User: The target is bacterial RNA pyrophosphohydrolase: MMKFRPNVAAVILNQHGDKILMFHRVDGRRKGWQFPQGGVDPGETEEQAILRELNEEIGTNNVKILKQSSKRTRYQFPKAVLKRMQQKNRWRKYWGQEQRWFLIQLNQGTETLSLSNKGHKQEFDRFKWMRPKVGLRKVVRFKRKAYRKGLKRLGVI

The starting binder is a nanobody: EVQLVESGGGLVQPGGSLRLSCTTSTSIFSLNVLGWYRQAPGKQRELVASILDDGLLVYADSMKGRFTISRDNARNTVFLEMNNLTTEDTAVYYCNAIRLRRGGRLEDYWGQGTQVTVSS

The predicted pose of the binder on its target:
């Protein structure tokens, strides 16, 4: 069957609409910034998946969904990532991800976020508001085209 | 500048049903998200349901399929149909609307709220 994992991503917009909230992966370096994202579980709708992923990764699902992208985007994993993933049962059939994009606003301030949540592996170690073009430059190269496309489809850029 | 007026709240017995209405002062076509929130005493305001301009429906998990959001675009009205109510549904229910401007600017509008009381 298809080799792209069903996935959802959240672009969190500030109140003024000029910045997005970027998150830094625990194992990332200078280009380790990304959006919250995760797979769609069996029996789950895409909007259910993004709310669950936000709760797991940043400690809250107290958000507004403002918009969803009309189309999904794809990116392939680089060879090194694929090699590592072949050692894991549930990932070994995927060569990349296919993402639906959601524009999100937090109902509360970022002080209510938690990056370490019981029962879930910590994904991110910090976050920062960035202008979208700045945020894009801090994303790992193999995701950047898909991220740019997602932001455009949400009308952020 | 957008006014939201809720109606339909009141006192209802457990197991009963209620339909809330919210009329907007502008065309619903100019609004990107319409929704219902509620706030019980001592609790934070929480999402009940929302509907996006593309038709996507979002429900809080706690509503368990008992609540339905819908809209009548011609009448600039959004509804919340609430069934099989329990005392835990007692709260002030607020209508919410969001308009997204060019450049991502958010306009966030709230109604005054309507009280729903579920009591035997």
């Amino acid at each position: 069957m298809m080799k792209f994992r069903p996935n959802v991503a959240a672009v969190i917009l500030n109140q003024h609409g000029d910045k997005i909230l970027m998150f830094h992966r625990v194992d990332g370096r200078r280009k380790g910034w990304q959006f919250p994202q995760g797979g769609v579980d069996p029996g789950e709708t895409e909007e259910q998946a993004i709310l669950r992923e936000l709760n797991e990764e940043i400690g809250t699902n107290n958000v507004k969904i403002l918009k969803q992208s009309s189309k999904r985007t794809r990116y392939q994993f680089p060879k090194a990532v694929l090699k590592r993933m072949q050692q894991k049962n549930r990932w070994r059939k995927y060569w990349g991800q296919e993402q639906r994009w959601f524009l999100i606003q937090l109902n509360q301030g970022t002080e209510t976020l938690s990056l370490s949540n019981k029962g879930h592996k910590q994904e991110f170690d910090r976050f920062k508001w960035m202008r979208p073009k700045v945020g894009l430059r801090k994303v790992v190269r193999f995701k950047r085209k898909a991220y740019r496309k997602g932001l455009k489809r949400l009308g952020v850029i | 500048e957008v006014q939201l007026v809720e109606s339909g709240g009141g006192l209802v017995q457990p197991g009963g049903s209620l339909r809330l209405s919210c009329t907007t002062s502008t065309s619903i076509f100019s609004l990107n998200v319409l929704g219902w929130y509620r706030q019980a005493p001592g609790k934070q305001r929480e999402l009940v349901a929302s509907i996006l301009d593309d038709g996507l429906l979002v429900y809080a998990d706690s509503m368990k399929g008992r609540f339905t959001i819908s809209r009548d675009n011609a009448r600039n009205t959004v509804f919340l149909e609430m069934n099989n109510l329990t005392t835990e549904d007692t709260a002030v229910y607020y209508c919410n609307a969001i308009r997204l401007r060019r450049g991502g600017r958010l306009e966030d509008y709230w109604g005054q709220g309507t009280q729903v009381t579920v009591s035997s």

How does it sit?

Expert: Numbering each chain sequentially, binder Val33, Leu52, Ile98, Leu100 and Leu106 gather around Leu66 on a target strand. Binder Asp108 forms a salt bridge with target Lys64, while binder Asp54 and Gln44 hydrogen-bond to target Gln68 and Gln108, respectively. All structures and binding outcomes here are computed predictions, not measurements.

User: Binder Leu52 rests against target Leu66 and Lys67, Val58 against Ile65, and Gly103 grazes Gly17. Does L52N+V58T+G103R make the binder less effective?

Expert: Yes, far less, in the prediction. Arg103 gains a backbone hydrogen bond to target Gly155, but Asn52 and Thr58 only skim the strand. Losing nonpolar packing probably outweighs the gain.

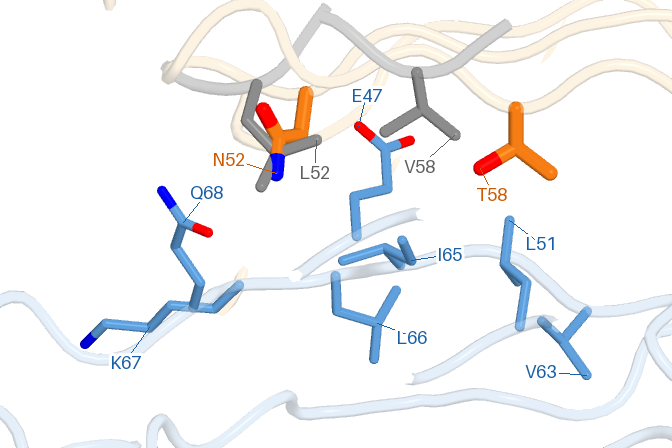
L52N and V58T near target Ile65, Leu66 and Lys67, with old side chains gray, new ones orange and target residues blue. Only one of the repeated predictions is pictured each time, with dashes for its possible hydrogen bonds; the text goes by what most predictions agree on, which may be fewer bonds.

User: Binder Gly104 brushes target Leu13, His16 and Gly17. Is G104M predicted to improve on the parent, our best design so far?

Expert: Yes, and it becomes the parent. Met104 lies against target Leu13, Gly17 and Gly155, its flexible, nonpolar side chain apparently covering surface that glycine leaves bare.

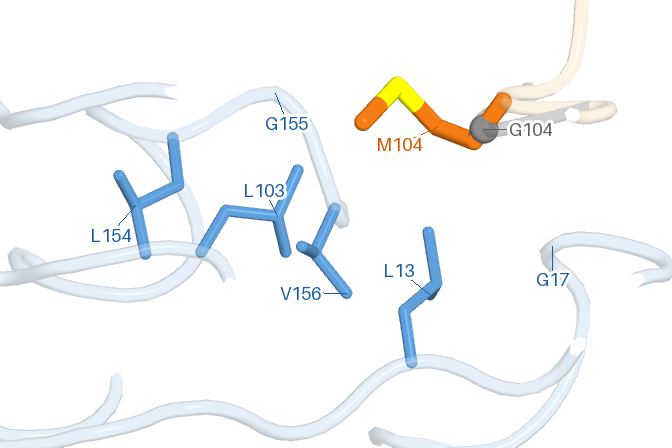
G104M with target Leu13, Gly17 and Gly155.

User: Binder Leu106 contacts target Gln15, Leu66 and Gln105, with a backbone hydrogen bond to Gln15. Is L106V worth keeping?

Expert: Not especially; predicted binding barely changes, so the parent stays. Val106 retains that bond and the target Gln105 contact, suggesting leucine's extra reach is dispensable.

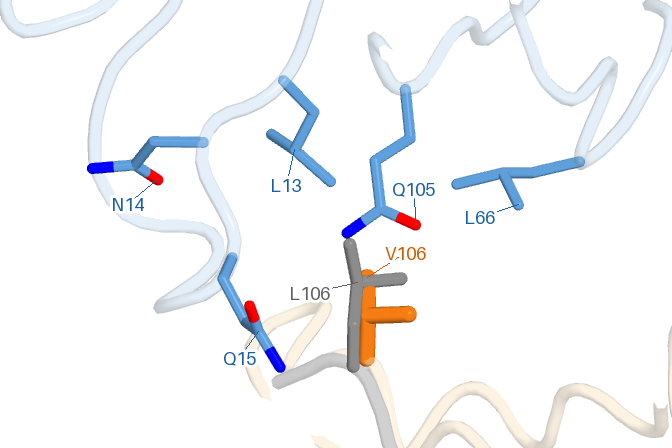
L106V with target Gln15, Leu66 and Gln105.

User: Binder Ile98, Leu100 and Leu106 all touch target Leu66, and Ile98 also meets Lys64. Which way does I98V+L100I+L106V move binding?

Expert: Upward, as modelled; this becomes the parent, retaining Met104. Val98 keeps target Lys64, Val106 keeps Gln15 and Gln105, and Ile100 only grazes Leu66 and Leu103. These reduced contacts don't explain the gain, and no single substitution can be credited.

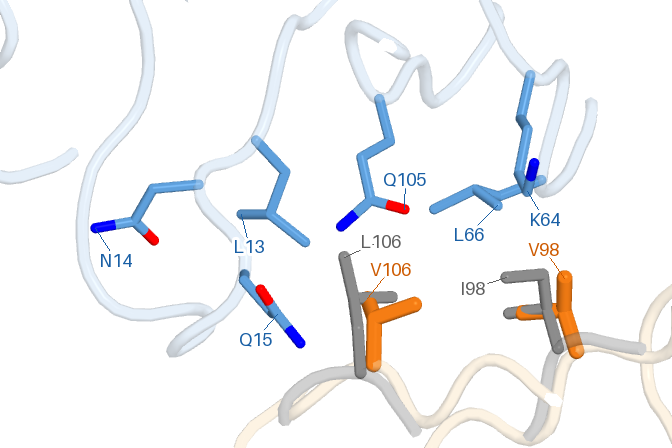
L106V and I98V with target Gln15, Lys64 and Gln105.

User: Binder Asn96 scarcely reaches target Lys64. Does N96W weaken the binder?

Expert: No; it is predicted to be about equally effective and is not adopted. Trp96 leans on target Lys64 while binder Val98 loses that contact, possibly an even trade.

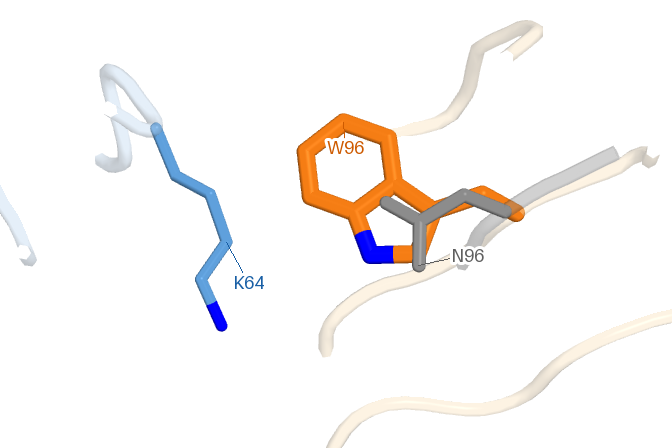
N96W beside target Lys64.

User: Binder Leu52 covers target Ile65 through Lys67, Met104 touches Leu13, Gly17, Gly155 and Val156, and Asp108 pairs with Lys64. Is L52Y+M104T+D108I an improvement?

Expert: No, a large predicted step backward, with no reliable pose. Disturbing two packing sites while removing a salt bridge may be too much.

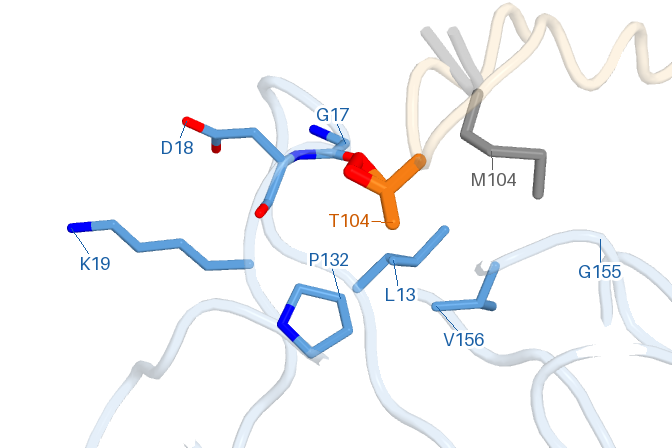
M104T with target Leu13, Gly17, Gly155 and Val156.

User: Binder Val106 bonds to target Gln15's backbone and touches Gln105. Is V106A worth adopting?

Expert: Not especially; computed binding hardly moves. Ala106 only brushes target Gln15, Leu66 and Gln105, so bulk here seems unnecessary.

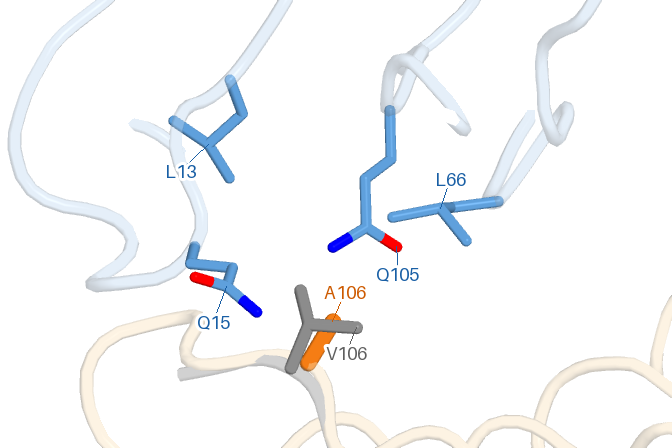
V106A with target Gln15, Leu66 and Gln105.

User: Binder Leu56 meets target Glu47 and Gln68, Gly103 skims His16 and Gly17, and Val106 bonds to Gln15. Where does L56I+G103Q+V106P take binding?

Expert: Sharply downward in the prediction. Ile56 and Gln103 keep similar contacts. Pro106 touches target Leu13, Leu66 and Gln105 but loses the Gln15 bond. Proline's rigidity and missing amide hydrogen may matter, though alanine loses that bond harmlessly and the other substitutions could contribute.

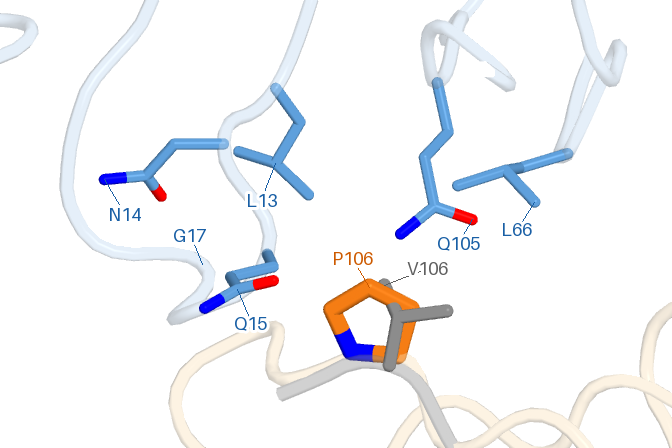
V106P with target Leu13, Gln15, Leu66 and Gln105.

User: Binder Leu52 and Val58 share target Ile65, while Val106 meets Gln105. Does L52G+V58Q+V106L make the binder less effective?

Expert: Yes, predicted binding is far weaker. Gln58 hydrogen-bonds to the backbone of target Val63 and Ile65, and Leu106 reaches Leu13 and Leu66, but Gly52 holds no lasting contact. The additions apparently cannot replace the lost leucine.

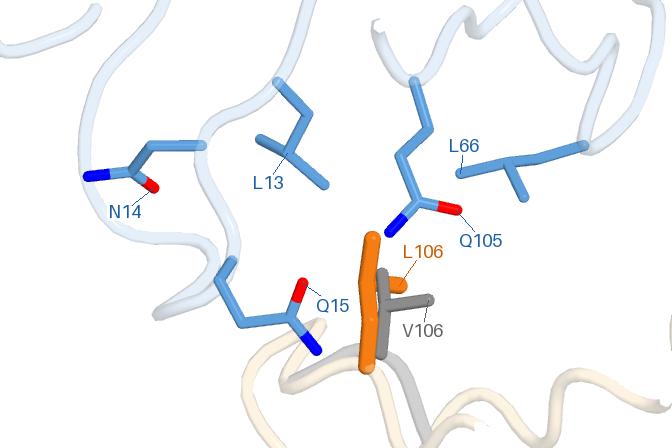
V106L with target Leu13, Gln15 and Leu66.

User: Binder Asn32 lightly touches target Leu66. Does N32F improve on the parent?

Expert: No, it is a predicted step backward. Phe32 finds no steady partner, and binder Leu52 loses target Leu66 as framework contacts form elsewhere, suggesting a less favorable seating.

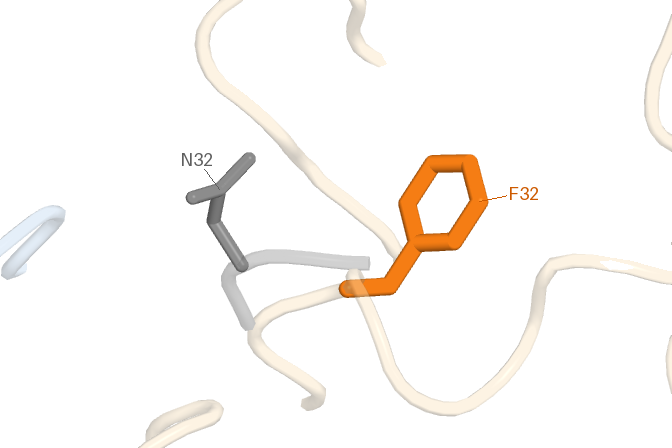
N32F, with no target residue close enough to draw.

User: Binder Leu52 lies across target Ile65, Leu66 and Lys67. Would L52D be worth keeping?

Expert: No, modelled binding declines steeply. Asp52 makes no stable contact, and binder Asp54 loses its bond to target Gln68. A short, charged side chain probably suits this nonpolar packing site poorly.

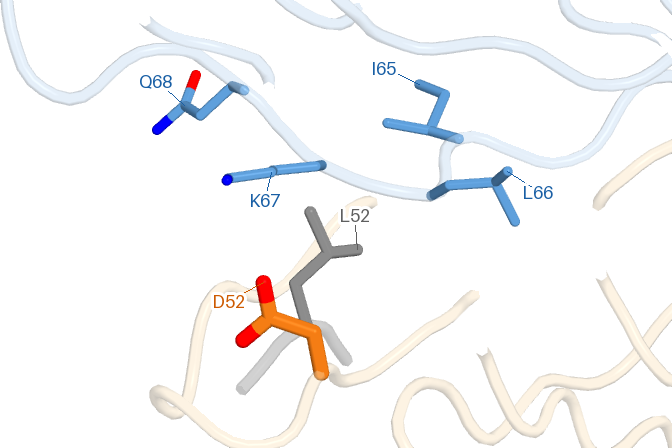
L52D with target Ile65 through Gln68.

User: Binder Leu52 and Val58 sit on the target strand, and Gly103 grazes target His16 and Gly17. Which direction does binding take with L52G+V58T+G103F?

Expert: Far downward, as computed. Thr58 still meets target Ile65 and Phe103 adds little, while Gly52 disengages. The missing leucine is again the likeliest cause.

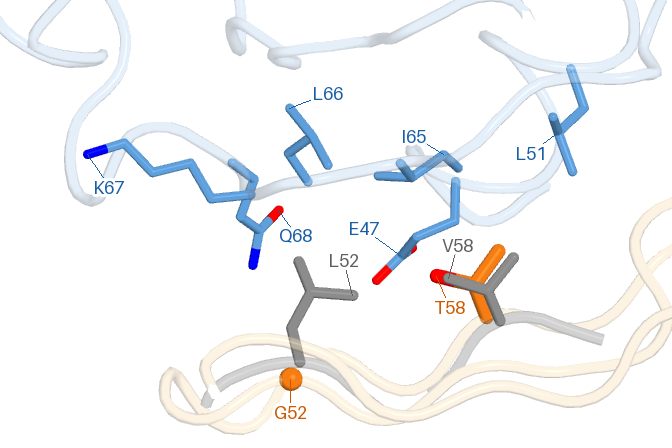
L52G and V58T with target Ile65, Leu66 and Lys67.

User: Binder Val33 rests on target Leu66, Asn96 brushes Lys64, and Arg105 skims Gln15 through Gly17. Does V33E+N96Y+R105K weaken the binder?

Expert: Yes, greatly, in the prediction, and no dependable pose emerges. Placing glutamate's charge against target Leu66 is a plausible cause, but it is not isolated.

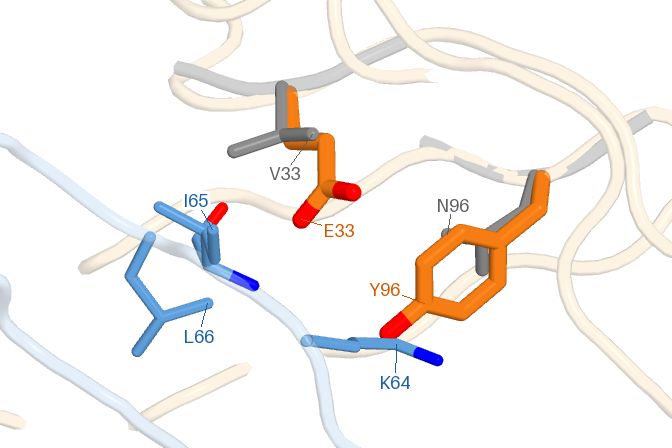
V33E and N96Y laid onto the parent's pose, with target Lys64, Ile65 and Leu66.

User: Binder Leu56 presses against target Glu47 and Gln68. Is L56A an improvement?

Expert: No, a large predicted setback. Ala56 hardly reaches either residue. Leucine's length probably lets it cover the carbon portions of these polar side chains.

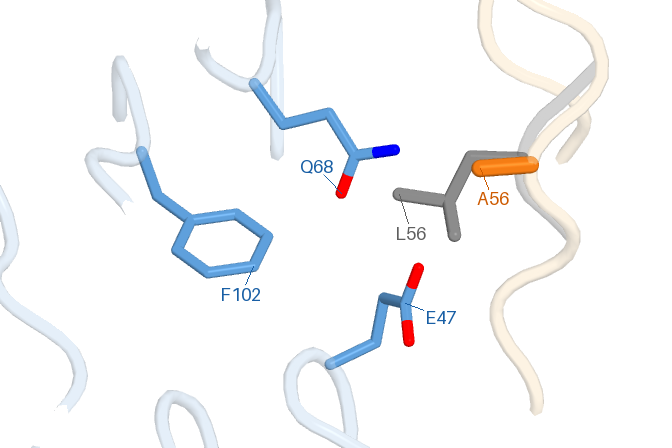
L56A with target Glu47, Gln68 and Phe102.

User: Binder Asn32 grazes target Leu66, Val33 sits against it, and Val58 contacts Ile65. Is N32V+V33L+V58I worth adopting?

Expert: No, expected binding falls sharply. Val32 stays marginal and Ile58 keeps target Ile65, but Leu33 only skims the strand, and binder Leu56 loses target Glu47. The larger side chains may spoil the fit.

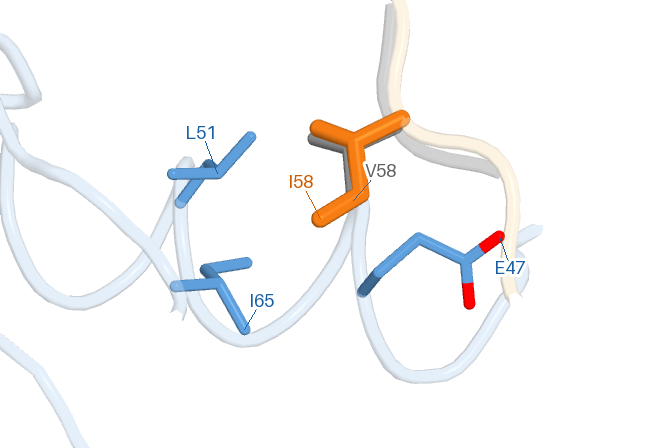
V58I with target Glu47, Leu51 and Ile65.

User: Binder Asn96 has only glancing contact with target Lys64. Which way does N96L shift binding?

Expert: Downward, as modelled. Leu96 settles against target Lys64, but so does the tolerated tryptophan, so this contact doesn't explain the decline.

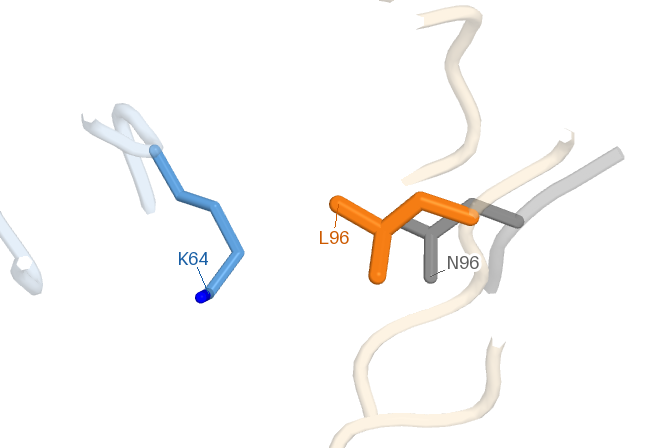
N96L beside target Lys64.

User: Binder Val58 leans on target Ile65. Does V58A make the binder less effective?

Expert: Yes, according to the prediction. Ala58 merely brushes target Glu47 and Ile65, probably too small to maintain the packing.

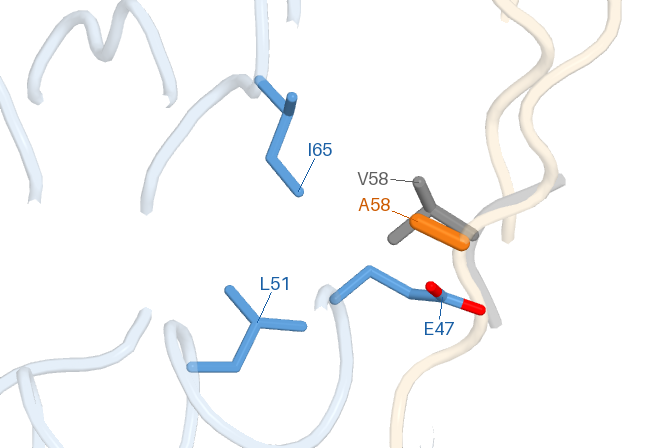
V58A with target Glu47, Leu51 and Ile65.

User: Binder Val33 touches target Leu66, Leu57 grazes Glu47, and Val106 engages Gln15 and Gln105. Is V33F+L57I+V106N an improvement?

Expert: No, a predicted step backward. Phe33 spans target Lys64 through Leu66, but Ile57 and Asn106 make only faint contacts, and binder Val58 loses target Ile65. The ring may displace neighboring packing, though its effect is not isolated.

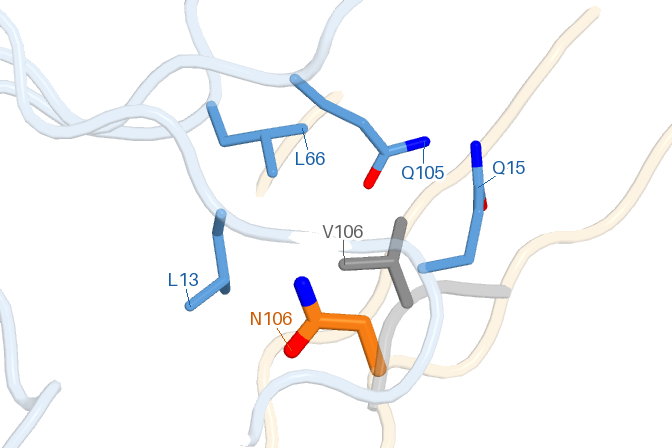
V106N with target Gln15, Leu66 and Gln105.

User: Which design is best overall?

Expert: The one carrying I98V+L100I+G104M+L106V, predicted to bind far better than the start, with a confidently modelled interface: EVQLVESGGGLVQPGGSLRLSCTTSTSIFSLNVLGWYRQAPGKQRELVASILDDGLLVYADSMKGRFTISRDNARNTVFLEMNNLTTEDTAVYYCNAVRIRRGMRVEDYWGQGTQVTVSS

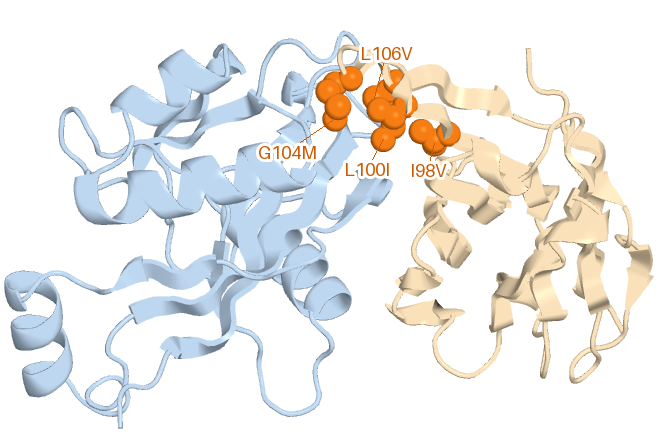
The final complex, with the target pale blue, the binder pale orange and side chains differing from the start as orange spheres.

User: What does this target want from a binder?

Expert: The predictions favor closely fitted nonpolar side chains along the target strand from Lys64 to Gln68. Single substitutions support binder Leu52, Leu56 and Val58, while the case for Val33 rests on combined changes. Binder Asp54 and Asp108 supply polar partners for target Gln68 and Lys64.

They also favor a long nonpolar side chain, Met104, reaching the patch around target Leu13 and Gly155, and binder Val98, Ile100 and Val106 as a set. Binder position 106 tolerates leucine, valine or alanine.

On the binder, they disfavor aspartate at 52, alanine at 56 or 58, phenylalanine at 32 and leucine at 96. Every design replacing Leu52 is predicted to fare far worse, even when it gains hydrogen bonds elsewhere.